Student: Which surface does this minibinder cover on the Chlorovirus NFACT RNA-binding domain-containing protein?

The target is: MKTINFNGYTIVAGQNARENDMLTLQSSGNDMWFHVENIPGSHVILKDAVEVTKDVINYAAFIAASMSKGKGNVNVIYTNIYNVEKRKFSKPGEVFVESYQHVSINLK

The starting binder is: SDPNADESIDENGRLRVASVPPSATEAERERFYRDASEDMDFIIRIHNAAAAKGLSLPQALAVLQRELPKFLAEMEAKARQ

Predicted starting complex, target first:
Amino acid sequence: MKTINFNGYTIVAGQNARENDMLTLQSSGNDMWFHVENIPGSHVILKDAVEVTKDVINYAAFIAASMSKGKGNVNVIYTNIYNVEKRKFSKPGEVFVESYQHVSINLK
Amino acid sequence: SDPNADESIDENGRLRVASVPPSATEAERERFYRDASEDMDFIIRIHNAAAAKGLSLPQALAVLQRELPKFLAEMEAKARQ
């Protein structure tokens, strides 16, 4: 599990399916979940995302896009961790998400 | 139903998100995460350097946007030969 601490923000990324599941199951309250839409990627958590700005959202989304198989323009979805569900019998790292928003990230 | 049609959405309107392709073997999943880990190590190095220089969040992001494509291209070239 890898962590970025920058300008008072903490971003955590899972490094395997088990860590991605742990992040989903053990993240709390105000944490915000990020993942690329419809392509392989890691789960990325922005810790304690209270009243965060667009710059912070774009930053976390860029990290999620950077850890994915995406190229060029990549859609990243994000939502509060409460809207992310790990289902019984789902595959490792597989979750179901509702009430998510989109941000487009350009990876050159 | 067509198994390739919009199976990303369940009967309750929730989006299925999978970190790796559903058909991936255990070895393929491990390879994906190994590659992602190397990319993240590079990202962490960029952020540590930016923090040491007192860069703002947008400035650090700009550095990463410039340097990450170069790193990824280098890794792909190395993997081919």

Tutor: Its two helices cover a largely hydrophobic patch and nearby loops, while one of its strands pairs with a target strand. Every structure and binding outcome here is computed, not measured. Each mutant is built on and compared with the reference, the best binder so far.

Student: Is there any binding penalty from Leu15 to Val with Leu55 to His?

Tutor: None is predicted, and no bonus either. Val15 keeps the backbone hydrogen bond to target Val97 and the packing against Tyr100. His55 adds a backbone hydrogen bond to target Asn7, without evident benefit.

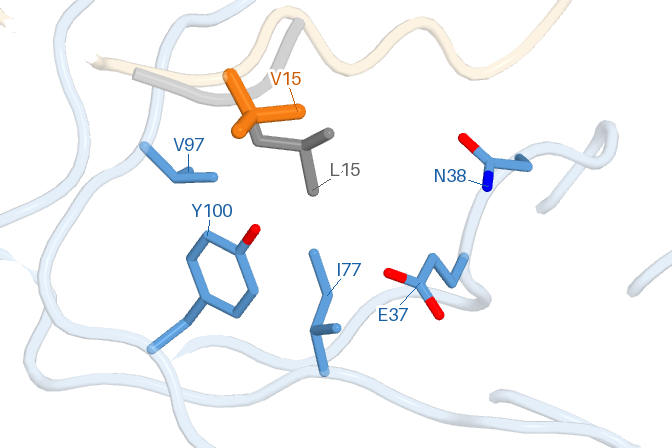
Leu15 to Val, with the old side chain gray, the new one orange, and target residues including Val97 and Tyr100 blue. These views use one predicted model apiece and draw its polar contacts as dashes; the text goes by what most predictions agree on, which may be fewer bonds.

Student: Does Arg14 to Asp with Ala60 to Leu bind less or more avidly?

Tutor: About equally, in the model. Asp14 trades salt bridges with target Glu85 and Glu98 for one with Arg87, so either charge meets both attraction and repulsion. Leu60 touches target Tyr59, whereas alanine touches Phe6.

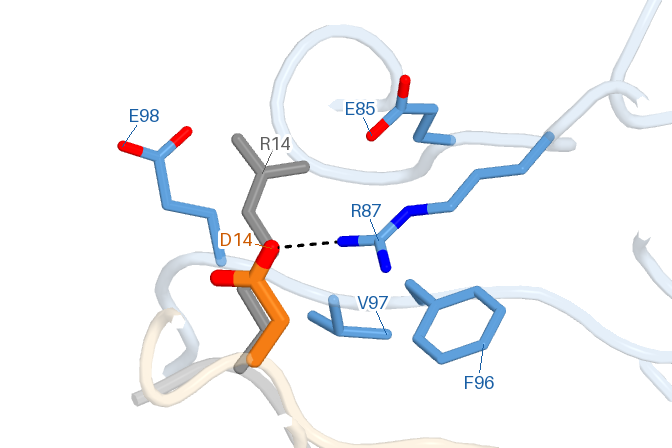
Arg14 to Asp beside target Glu85, Arg87 and Glu98.

Student: Which way does Ser8 to Met move binding?

Tutor: Neither way, by prediction. This strand serine has no stable contact, and methionine only grazes target Asn38.

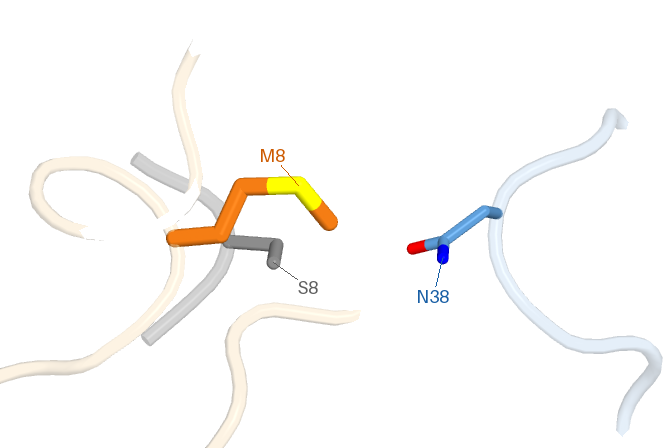
Ser8 to Met near target Asn38.

Student: Would Leu15 to Lys with Glu76 to Arg bind less well?

Tutor: No, it is expected to bind about as well. Lys15 gains a salt bridge to target Glu37 and a hydrogen bond to Asn38. On the second helix, Arg76 replaces a salt bridge to target Lys71 with like charges side by side. Gain and loss may cancel.

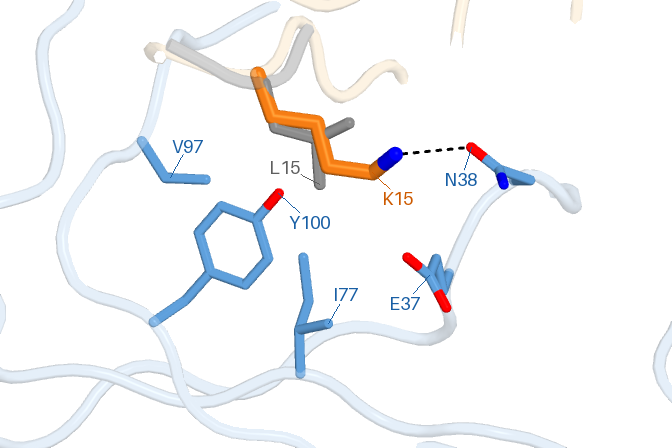
Leu15 to Lys beside target Glu37, Asn38 and Tyr100.

Student: Does Ser19 to Asp with Leu72 to Arg carry a penalty?

Tutor: No, a predicted bonus, and this becomes the reference. In a binder loop, Asp19 loses serine's hydrogen bonds to target Asn20 and His43 but adds a backbone bond to Gly93. On the second helix, where Leu72 makes no lasting contact, arginine hydrogen-bonds to the backbone of target Ser66, Ser68 and Gly70. Its long reach and multiple donors suit exposed carbonyls, though this pair alone cannot assign credit.

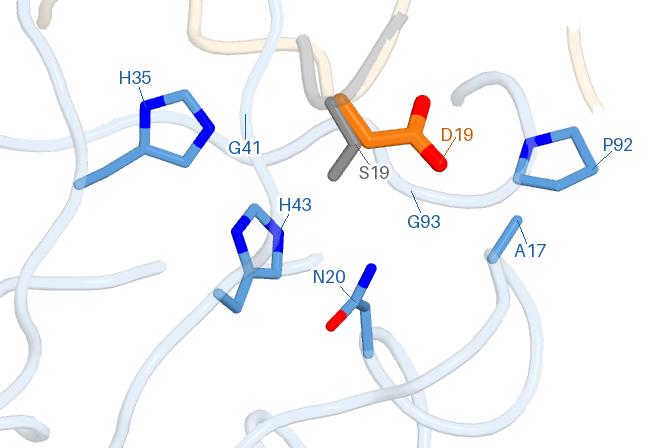
Ser19 to Asp among target Asn20, Gly41, His43 and Gly93.

Student: Is binding less or more avid with Tyr33 to Met and Leu57 to Ala?

Tutor: Less avid, as modelled. Met33 still lies against target Gln15 and Asn16 but lacks tyrosine's hydrogen bond to Asn20. Ala57 keeps target Phe6 while losing Asp55, Val56 and Tyr59. Either loss could be responsible.

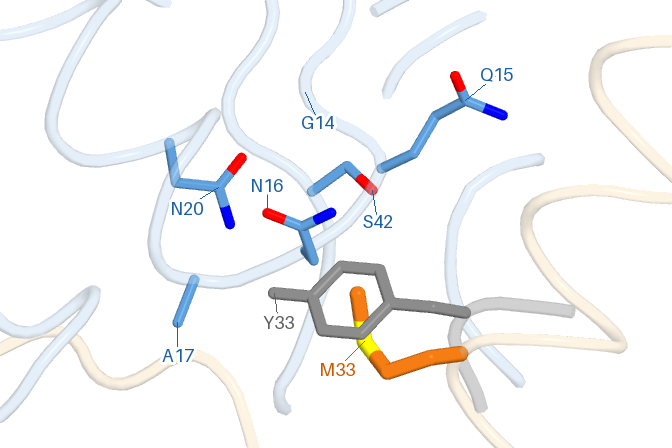
Tyr33 to Met beside target Gln15, Asn16 and Asn20.

Student: In which direction do Ile43 to Leu and Ala60 to Ile take binding?

Tutor: Upward in the predictions, so both join the reference. On the first helix, Leu43 keeps target Phe62 and gives up Ile63. Ile60 just brushes target Tyr59, where alanine now has no stable contact. These contacts do not explain the gain.

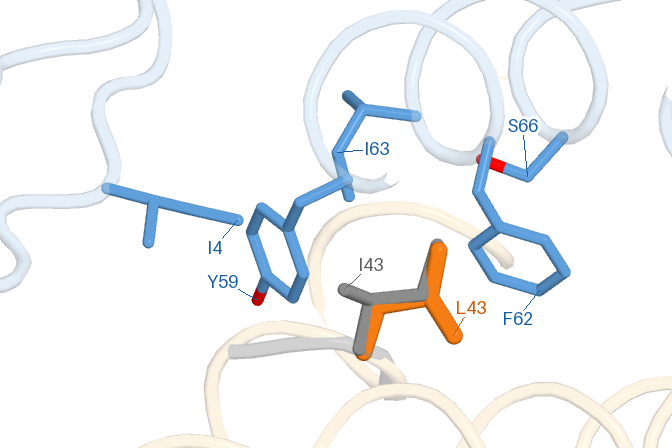
Ile43 to Leu near target Phe62 and Ile63.

Student: Would Val17 to Ile with Leu57 to Ile weaken binding?

Tutor: No, computed binding stays about level. Ile17 keeps the strand pairing and its contacts with target Trp33 and His35, adding packing against Ile77 and Val95. Ile57 loses target Val56.

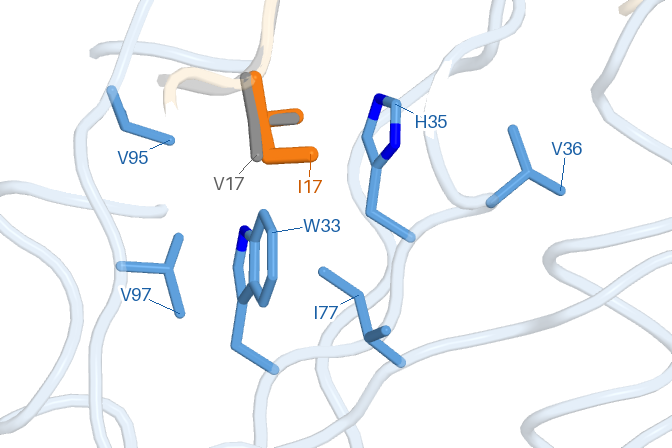
Val17 to Ile among target Trp33, His35, Ile77 and Val95.

Student: Any cost from Glu7 to Tyr?

Tutor: No predicted cost, and no gain. Glutamate has no settled partner in this reference. Tyrosine rests on target Asn38 and Ile39 and hydrogen-bonds to the latter's backbone, so extra contacts need not improve a design.

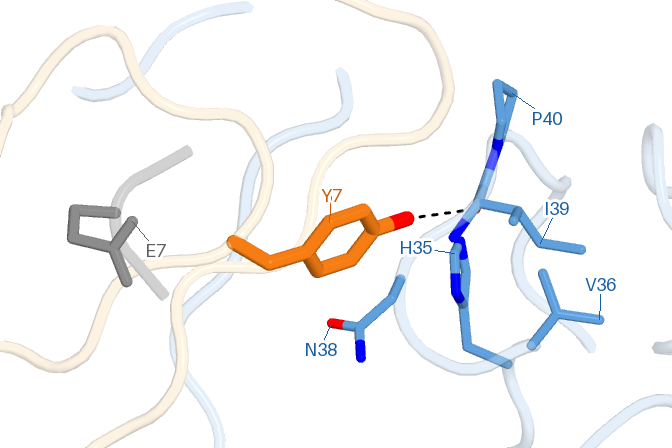
Glu7 to Tyr near target Asn38 and Ile39, with the old binder overlaid on the new pose.

Student: Does Asp6 to Val bind less or more tightly?

Tutor: More tightly, by prediction, making it the reference. Aspartate has no consistent contact from this loop, whereas valine nestles against target Asn38, Ile39 and Pro40, a partly nonpolar stretch that plausibly suits it. Binder Glu7 also now hydrogen-bonds to the backbone of target Asn38.

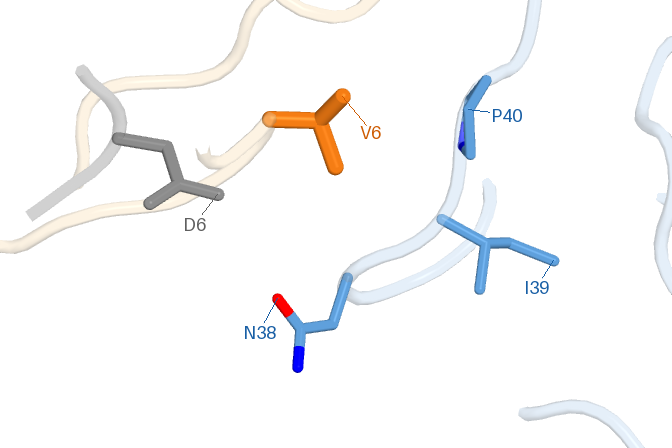
Asp6 to Val near target Asn38, Ile39 and Pro40, with the old binder overlaid on the new pose.

Student: Which way does binding go with Glu7 to Leu?

Tutor: Downward, in the model. Leucine still touches target Glu37 and Asn38 and removes a like-charge pairing with Glu37, but loses the bond to Asn38's backbone. Hydrogen bonding to this loop, which tyrosine also offers, may matter more than the repulsion.

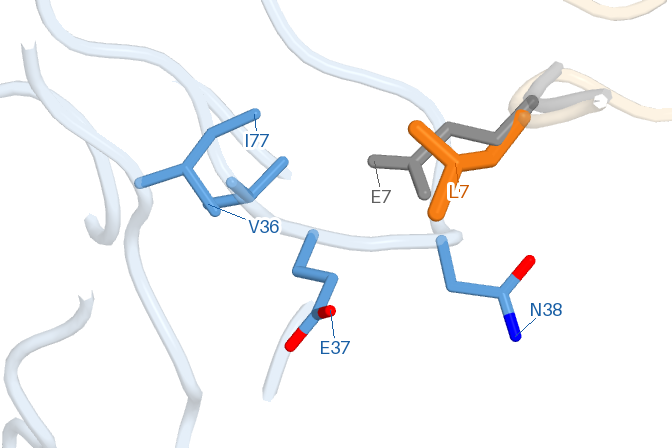
Glu7 to Leu beside target Glu37 and Asn38.

Student: Would Pro21 to Ala with Leu64 to Ala bind less well?

Tutor: No, about as well, by prediction. Ala21 loses target Pro40, and Ala64 loses target Tyr59 while keeping Phe62. Those contacts may be dispensable, or offset by new ones such as binder Met40 against target Ala13.

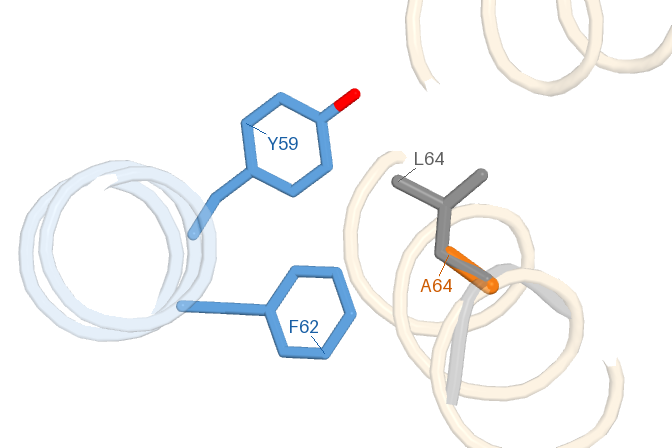
Leu64 to Ala near target Tyr59 and Phe62.

Student: Is there a penalty for Arg14 to Ile?

Tutor: Neither penalty nor bonus is expected. Salt bridges to target Glu85 and Glu98 give way to packing against Phe96 and Glu98, and the like charge near Arg87 disappears. This position seems tolerant.

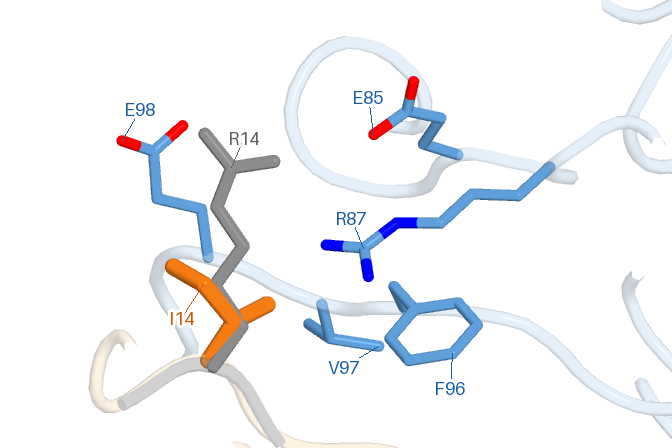
Arg14 to Ile among target Glu85, Arg87, Phe96 and Glu98.

Student: Does Leu57 to Ile with Arg72 to Leu bind less or more avidly?

Tutor: Less avidly, as computed. Ile57 again loses target Val56, and Leu72 cannot make arginine's bonds to the target backbone. Since Ile57 is tolerated alongside Ile17, position 72 is the likelier cause.

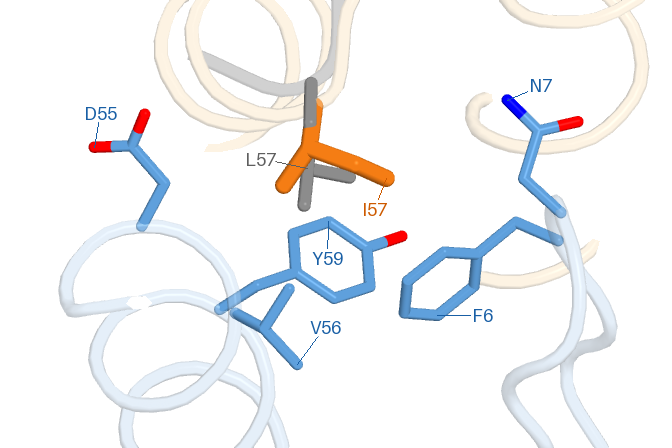
Leu57 to Ile among target Phe6, Asp55, Val56 and Tyr59.

Student: What is the direction of any change with Leu43 to Phe?

Tutor: Downward: predicted binding deteriorates. The ring reaches target Ile4, Tyr59 and Ile63 as well as Phe62, but binder Leu68 loses its packing against target Phe62, as does binder Asp41 against target Lys2. The bulk may disturb how both helices sit.

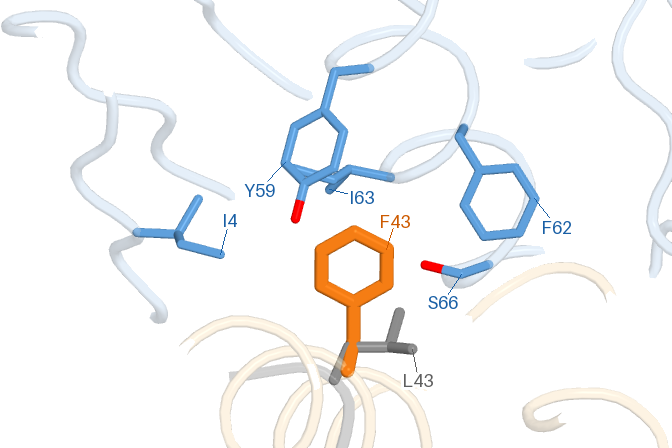
Leu43 to Phe among target Ile4, Tyr59, Phe62 and Ile63.

Student: Would Arg72 to Leu alone bind less well?

Tutor: Yes, less well, in the predictions. The backbone bonds to target Ser66, Ser68 and Gly70 vanish, and leucine finds no partner. This isolates the arginine's value and suggests it contributes to the gain seen alongside Asp19.

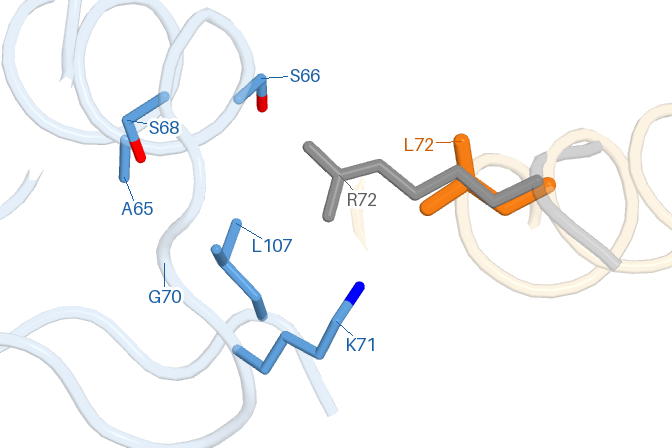
Arg72 to Leu beside target Ser66, Ser68 and Gly70.

Student: Which design is best overall?

Tutor: The one carrying the mutations Asp6 to Val, Ser19 to Asp, Ile43 to Leu, Ala60 to Ile and Leu72 to Arg. It is predicted to bind far better than the start, with a confidently modelled interface.

Its sequence is: SDPNAVESIDENGRLRVADVPPSATEAERERFYRDASEDMDFLIRIHNAAAAKGLSLPQILAVLQRELPKFRAEMEAKARQ

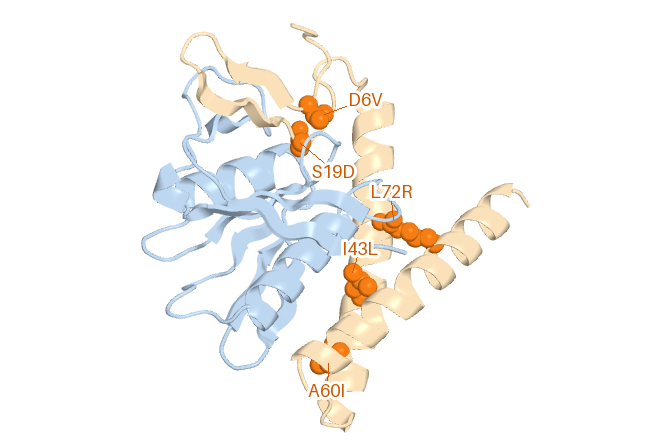
The whole final complex, with the target pale blue, the binder pale orange and side chains that differ from the start as orange spheres.

Student: What does this target want from a binder?

Tutor: The predictions favor largely nonpolar helix faces, with binder Met40, Leu43, His47, Leu57, Leu61 and Leu68 covering the patch around target Ile4, Phe6, Tyr59 and Phe62. Binder positions 15 and 17 supply backbone pairing with target Val97 and Val95.

At the target's loops, they favor a small hydrophobe at binder position 6, a hydrogen-bonding side chain at 7 and arginine at 72, each supported by a single mutation. Asp19, Leu43 and Ile60 enter only through paired mutations, while positions 8, 14 and 15 appear permissive.

They disfavor phenylalanine at 43, leucine at 7 or 72, and Met33 combined with Ala57. In these models, keeping hydrogen bonds to the target's backbone and a well-fitting core seems to count for more than simply adding contacts.